# Fitting a helical minibinder to ribosomal protein uL6

The surface we were looking at lay near the C-terminus of the eukaryotic large ribosomal subunit protein uL6. It ran from a patch of β-strands across neighbouring loops and helical turns, mixing hydrophobic side chains with charged ones. An 89-residue minibinder covered it with its first and third helices.

The target sequence: MKTIKSNQTVKAPEGVELRVKSRRVTVKGPRGTLHREFKHLAVDIRQISKREIIVEKWFGIRKELAAVRTVCSHVENMIKGVTMGYKYKMRSVYAHFPINVVISESNSMVEIRNFLGEKFTRRVRMLKGVSCVASKVKDEFILEGNDIELVSRSAALIQQSTTVKNKDIRKFLDGVYVSEKGHVVEELQ

The starting binder: PTEDEKLRRRANMIIEGMIEQAIQLYRRNYRGLVDPRSVLRKYRRMRRRIARVVRGNPMDSEEALERVLRLVARILQDFLREIDEEANQ

Here is the predicted structure of the unmutated complex.
């Protein structure tokens, strides 16, 4: 059965400005500006104020109603991105050959050396707006950025760069993995 | 959260990545060579064994975390070995 109307609002904190044009949302905040298009979701996105938008669907089925929540979640993530940022910690895991990770090209390139003792160097470029930073913790480095999708995708590219092609079961588990997800602006403990 | 709780969250995230690598290896090398229902049973057993290891071991230091990851690696290797053996029957 269709629901007459489903809606959800997203309210931005002070210092964050939301702008909607068609199904393109722009979020501007202290750390920068993010843009995202929701063209493939059958929902209406309207501006209520500079800091408030509404996502709604009239006479929607359950799949379309779920899309309302999905868009709102994405916008909320964009708000967090432009205020707090996103920080993913990556951890090297190895049985025998220590993985040597080198950060290069102005924090835009992750080089993975000595993977399984190989002389070949794996190079992974960070996506736009994502930087890689060395960590004081052994076998760890950090990805930072404002766009969670790009930070997450950059982490996935690094993780996939160490995929073993052959059937050597003893060696397939060595790799570089996401070990922690958090924010650049740390909360007091 | 306690140090134990922090390290458990970190371990679980790494472990999910390790599981995904094992699944990718299965898909590349064994898909079509073994009964997928048998693989699903082995997968479910593998997941239960991993959960038991994570719950049953203290995780209050980096050394403890590394020990747990090594145990998980062995469980994943067993999972893949069982699939390999079935494929060669």
């Amino acid at each position: 059965m269709k629901t007459i109307k489903s809606n959800q609002t997203v309210k931005a904190p002070e210092g964050v400005e939301l702008r909607v044009k068609s199904r393109r949302v722009t979020v501007k905040g202290p750390r920068g500006t993010l843009h995202r298009e929701f063209k493939h979701l059958a929902v209406d996105i309207r501006q209520i104020s500079k800091r408030e938008i509404i996502v709604e669907k009239w006479f929607g089925i359950r799949k379309e109603l779920a899309a309302v929540r999905t868009v709102c979640s994405h916008v909320e993530n964009m708000i967090k991105g432009v205020t707090m940022g996103y920080k993913y910690k990556m951890r090297s895991v190895y049985a025998h050959f220590p993985i040597n990770v080198v950060i290069s090209e102005s924090n835009s390139m992750v080089e993975i050396r000595n993977f399984l003792g190989e002389k070949f160097t794996r190079r992974v470029r960070m996506l736009k707006g994502v930087s890689c930073v060395a960590s004081k913790v052994k076998d760890e480095f950090i990805l930072e950025g404002n766009d969670i999708e790009l930070v997450s995708r950059s982490a996935a590219l690094i993780q996939q760069s160490t995929t073993v092609k052959n059937k050597d079961i003893r060696k397939f588990l060595d790799g570089v993995y996401v070990s922690e997800k958090g924010h650049v602006v740390e909360e007091l403990q | 959260p306690t140090e134990d709780e922090k390290l458990r969250r970190r371990a679980n995230m790494i472990i999910e990545g390790m599981i995904e690598q094992a699944i990718q290896l299965y898909r590349r090398n064994y898909r079509g060579l073994v009964d997928p229902r048998s693989v699903l049973r082995k997968y479910r057993r593998m997941r239960r064994r991993i959960a038991r290891v994570v719950r049953g071991n203290p995780m209050d230091s980096e050394e403890a975390l590394e020990r747990v990851l090594r145990l998980v690696a062995r469980i994943l290797q067993d999972f893949l070995r069982e699939i390999d053996e079935e494929a060669n029957q």

Every structure and every effect on binding here came from computation, with nothing measured. At each step, substitutions were made in the template, meaning the best design so far, and the result was compared with it.

## Met13 to Gln, Gln77 to Trp

We began with Met13 to Gln and Gln77 to Trp, a pair predicted to bind far worse. Met13, on helix 1, had lain along the target strand from Val178 to Lys181, and the more polar glutamine lost Glu180. On helix 3, Gln77 had rested against the target's Ile169 and Leu173, whereas tryptophan only grazed Ile169 and Arg170. Either loss of packing could have been responsible.

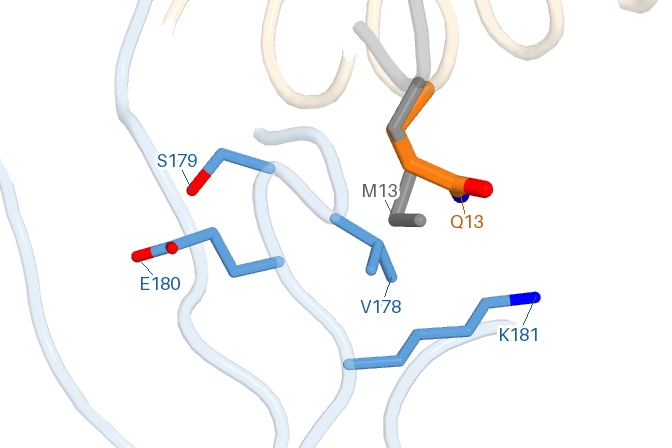
Met13 to Gln beside target Val178 to Lys181, with the old side chain gray, the new one orange and target residues blue. Each close-up shows one of several predicted models, with close polar atoms joined by dashes; some don't hold up in repeat predictions, and the text doesn't count them.

## Asn29 to Asp, Gln77 to Leu

With Asn29 to Asp and Gln77 to Leu, the design scored below the template. Asn29 had only brushed the target, and aspartate settled against target Lys167, seemingly a suitable partner. Leucine, meanwhile, traded the target's Ile169 and Leu173 for Phe172, which may have been the costlier change.

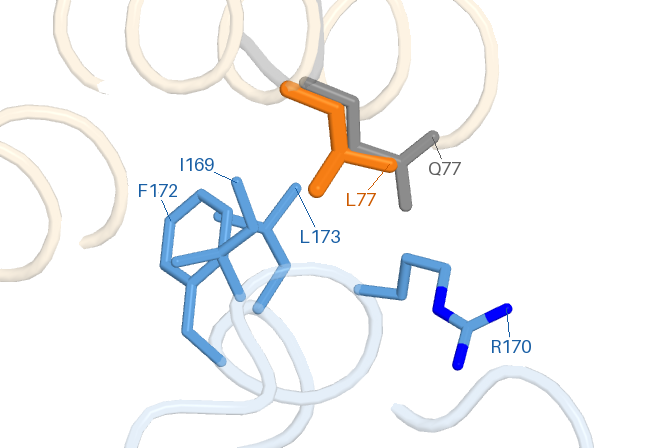
Gln77 to Leu, with target Ile169, Arg170, Phe172 and Leu173.

## Met13 to Arg, Met18 to Glu

Next came Met13 to Arg and Met18 to Glu, and predicted binding was far worse. Both methionines had covered the same target strand, with Met18 against its Tyr177. The variant could not be placed reliably, so its contacts were unknown. Burying charges where flexible, nonpolar side chains had been was a plausible cause.

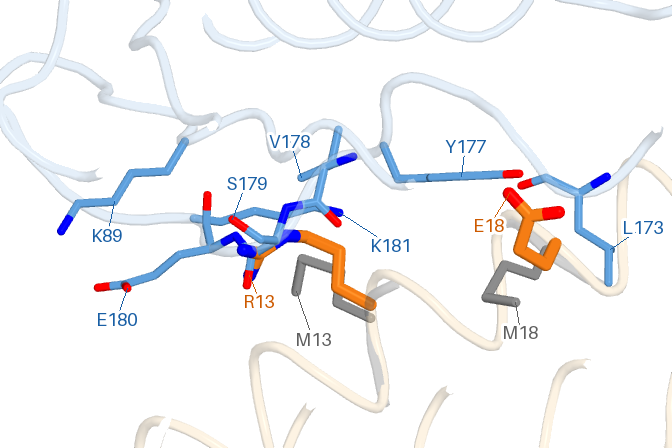
Met13 to Arg and Met18 to Glu, laid onto the template's pose near target Leu173 and Tyr177 to Lys181.

## Met13 to Tyr, Gln21 to Glu

Changing Met13 to Tyr and Gln21 to Glu put the design far below the template, again without a trustworthy binding arrangement. Gln21 had hydrogen-bonded to target Tyr177, and glutamate replaced its amide with a charged group unable to donate such a bond. A rigid ring might also have fitted the strand less well than methionine.

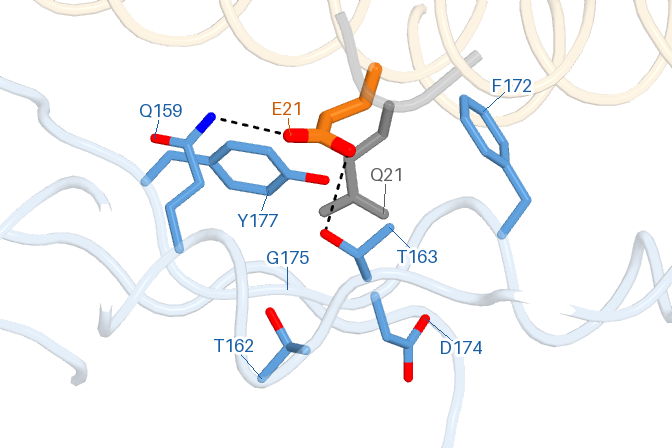
Gln21 to Glu, with target Gln159, Thr162, Asp174 and Tyr177.

## Arg10 to Ala

The single substitution Arg10 to Ala was predicted to bind better, and it became the template. Alanine kept the helix 1 contact with target Ser179, suggesting that a long, charged side chain was unnecessary there. Elsewhere, binder Gln21 gained contact with target Phe172, while binder Glu66 lost its salt bridge to target Arg91. Perhaps the smaller residue let the helix settle more comfortably.

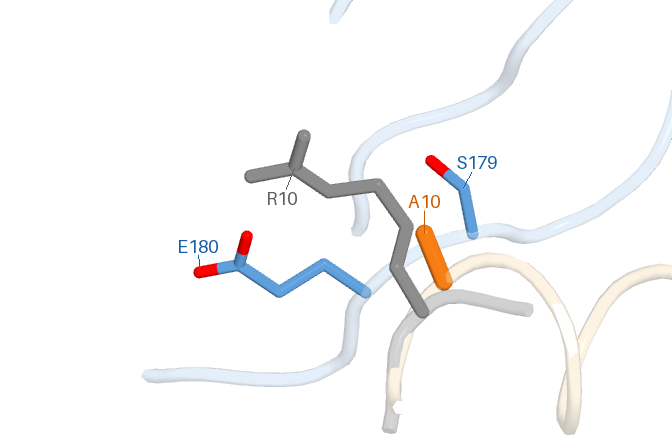
Arg10 to Ala, with target Ser179 and Glu180.

## Ile14 to Phe, Arg81 to Lys

Ile14 to Phe, together with Arg81 to Lys, scored far below this template. Ile14 had nestled among the target's Arg91, Val93, Tyr177 and Ser179, while Arg81 had scarcely reached Ile169. No dependable complex emerged. The likelier culprit was an aromatic ring crowding the space that isoleucine had filled, though the pair was not separated.

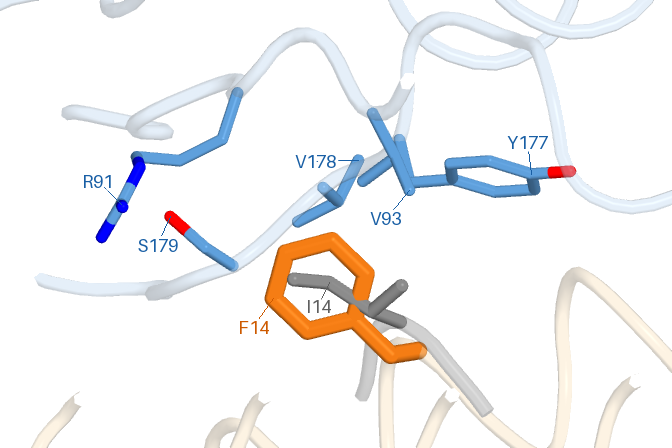
Ile14 to Phe, with target Arg91, Val93 and Tyr177 to Ser179.

## Leu65 to Phe, Leu80 to Tyr

On helix 3, Leu65 to Phe and Leu80 to Tyr scored above the template, and both were carried forward. Leu65 had hardly met target Arg91, but phenylalanine lay against it, a pairing that often suits aromatic rings. Tyr80 retained leucine's contacts with the target's Ile169 and Phe172, although binder Gln21 lost Phe172. Either ring might have helped by covering more surface.

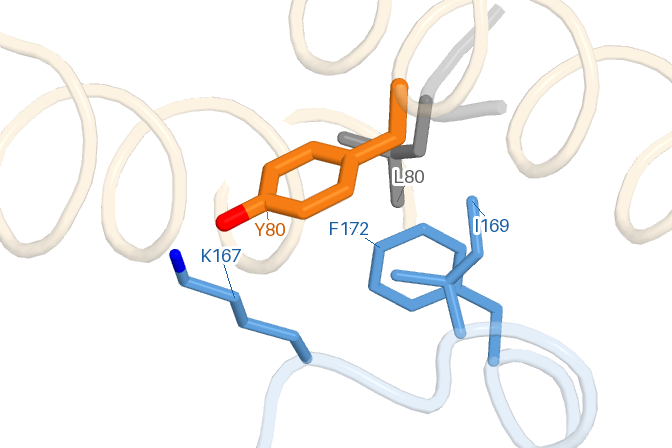
Leu80 to Tyr, with target Lys167, Ile169 and Phe172.

## Leu25 to Phe

Leu25 to Phe left predicted binding about the same, so the template stood. From helix 1, leucine had touched target Phe172, and phenylalanine also reached Asn166 and Lys167. Those polar neighbours probably offered a hydrophobic ring little reward.

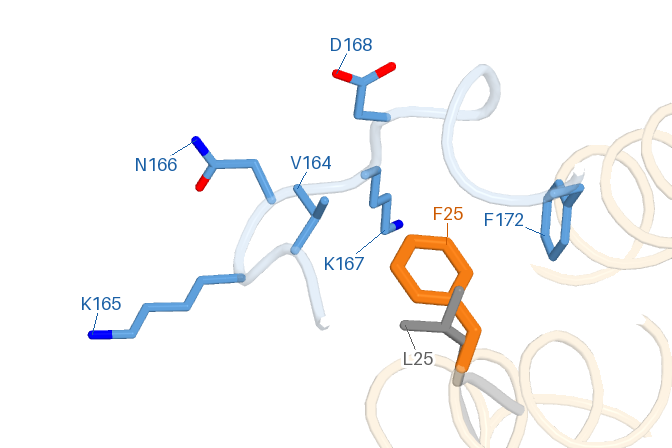
Leu25 to Phe, with target Val164 to Asp168 and Phe172.

## Arg81 to Tyr

Arg81 to Tyr scored roughly level with the template and was not kept. Arginine had made only glancing contact with target Ile169, and tyrosine found no lasting partner. This helix 3 position appeared to lie at the margin of the interface.

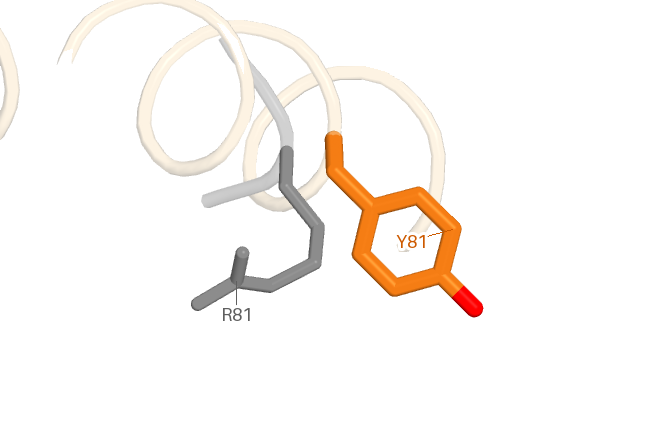
Arg81 to Tyr, with no target residue near enough to be drawn.

## Ala10 to Leu, Met18 to Leu

Back on helix 1, Ala10 to Leu with Met18 to Leu was predicted to bind far worse. Ala10 had sat against target Ser179, and Met18 had spanned the target's Leu173 and Tyr177. The variant's placement was uncertain. Both positions stayed hydrophobic, which pointed to shape: extra bulk at 10, a shorter, branched side chain at 18, or both.

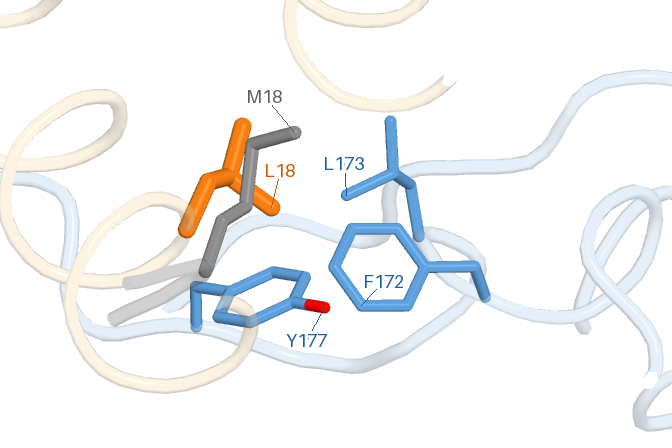
Met18 to Leu, with target Phe172, Leu173 and Tyr177.

## Ala10 to Tyr, Ile14 to Phe

The step combining Ala10 to Tyr and Ile14 to Phe scored far below the template and gave no reliable complex. The original residues had shared target Ser179, so two rings there might have pushed the helix off the strand. Phe14 had now appeared in two large drops, although never alone.

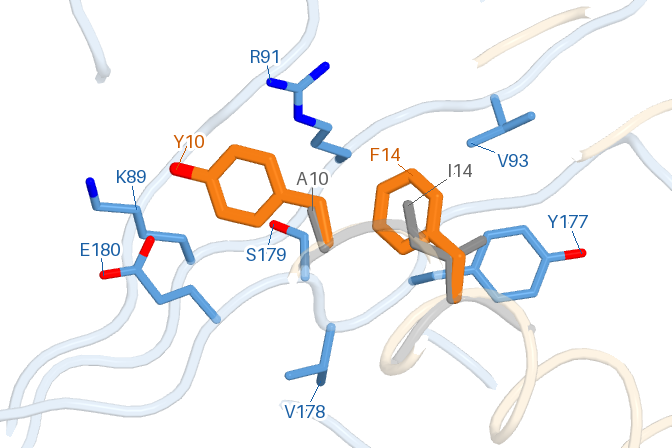
Ala10 to Tyr and Ile14 to Phe, laid onto the template's pose near target Arg91, Val93 and Tyr177 to Glu180.

## Glu5 to Gln, Gln77 to Arg

After Glu5 to Gln and Gln77 to Arg, predicted binding was essentially unchanged, and neither was adopted. Position 5 had no consistent target contact in either form. Arg77 stayed against the target's Ile169 and Phe172 but lacked glutamine's hydrogen bond to the Ile169 backbone. Its long aliphatic stem may have supplied enough packing to compensate.

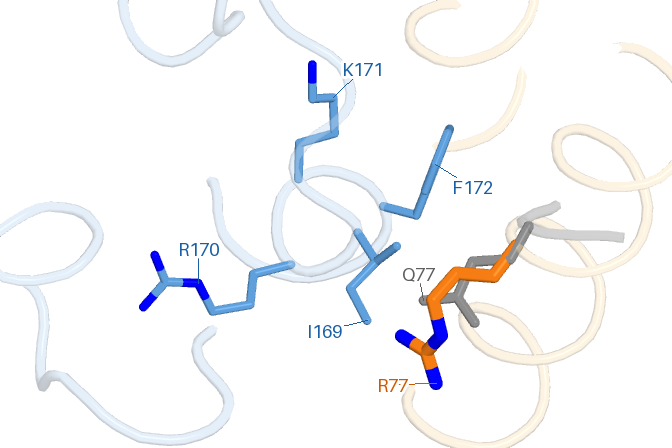
Gln77 to Arg, with target Ile169 to Phe172.

## Gln21 to Arg, Ala73 to Arg

With Gln21 to Arg and Ala73 to Arg, the design was predicted to bind better and took over as the template. Gln21 had hydrogen-bonded to target Tyr177 and the Val164 backbone. Arg21 kept the Tyr177 bond and reached the backbone of the target's Gln159, Thr162 and Asp174, plus the Thr162 side chain. Arginine's several donors seemed well matched to this cluster of oxygens.

On helix 3, Arg73 preserved alanine's contact with target Leu173, added Ala95 and formed a salt bridge with Asp174. Nearby packing shifted: binder Leu76 moved from target Phe172 to Leu173, and binder Leu69 and Gln77 lost target Val93 and Ile169, respectively. The credit could not be divided between the arginines.

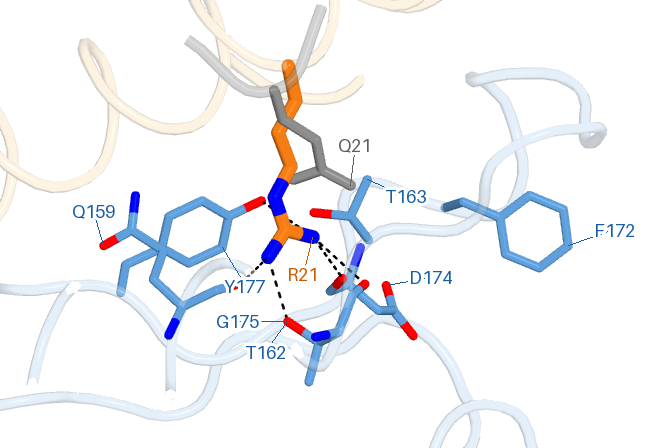
Gln21 to Arg, with target Gln159, Thr162, Asp174 and Tyr177.

## Ala10 to Tyr, Arg28 to Asp

Pairing Ala10 to Tyr with Arg28 to Asp gave far worse predicted binding. Tyrosine touched target Glu180 as well as Ser179, but may have crowded the strand. Farther along helix 1, Arg28 had leaned on target Lys165, and the shorter aspartate held no stable contact. Either substitution could have contributed.

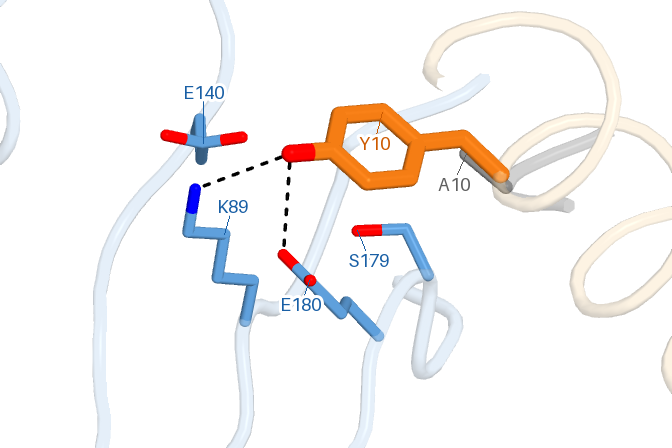
Ala10 to Tyr, with target Lys89, Glu140, Ser179 and Glu180.

## Arg21 to Ser, Arg73 to Leu

Arg21 to Ser with Arg73 to Leu scored below the template. Serine only skimmed the target's Gln159 and Tyr177, without arginine's hydrogen bonds. Leucine kept target Ala95 and Leu173 but gave up the Asp174 salt bridge. Binder Met18 also lost target Leu173, while binder Glu66 gained a salt bridge to target Lys138. The result suggested that the arginines' polar contacts mattered, at one position or both.

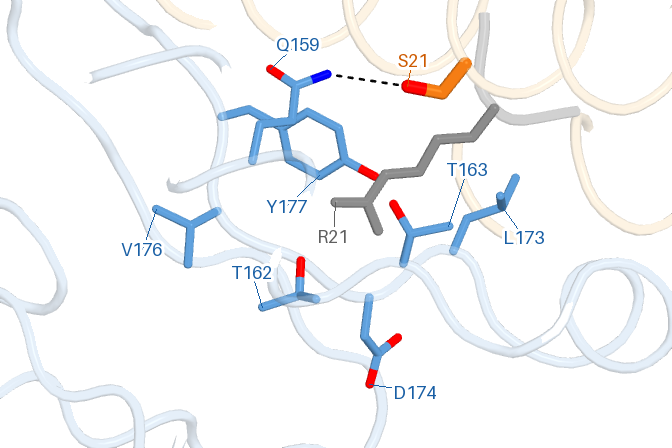
Arg21 to Ser, with target Gln159, Thr162, Asp174 and Tyr177.

## The substitutions carried forward

The best design combined Arg10 to Ala, Gln21 to Arg, Leu65 to Phe, Ala73 to Arg and Leu80 to Tyr. It was predicted to bind far better than the starting binder, with a confidently modelled interface.

Its sequence: PTEDEKLRRAANMIIEGMIERAIQLYRRNYRGLVDPRSVLRKYRRMRRRIARVVRGNPMDSEEAFERVLRLVRRILQDFYREIDEEANQ

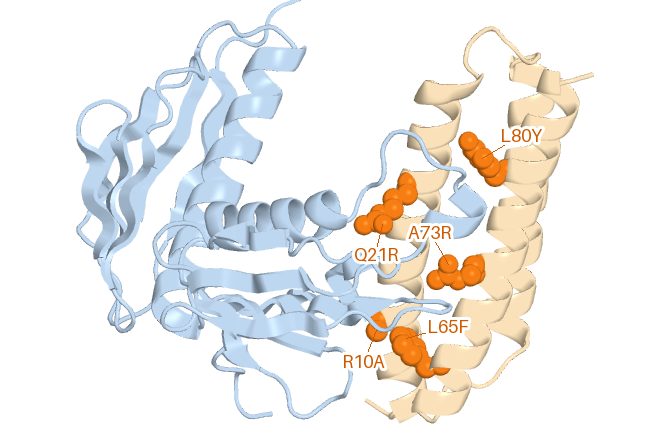
The whole final complex, with the target pale blue, the binder pale orange and side chains that differ from the start as orange spheres.

So what did this surface want? On helix 1, the predictions favored a close, nonpolar fit along the target strand from Tyr177 to Lys181: a small Ala10, flexible Met13 and Met18, and a branched Ile14. They also favored a long hydrogen-bond donor at binder position 21, paired with a positive charge at 73 facing target Asp174. On helix 3, aromatic rings at 65 and 80 were favored together, against target Arg91 and Ile169. Binder Glu62, Leu76 and Arg28 completed the interface at target Arg91, Leu173 and Lys165, respectively.

The changes to avoid, all inferred from paired substitutions, were bulk at binder positions 10 and 14, replacement of Met13 or Met18, short or acidic side chains at 21 and 28, and large hydrophobic residues at 77. Aromatic rings at 25 and 81 brought no predicted benefit.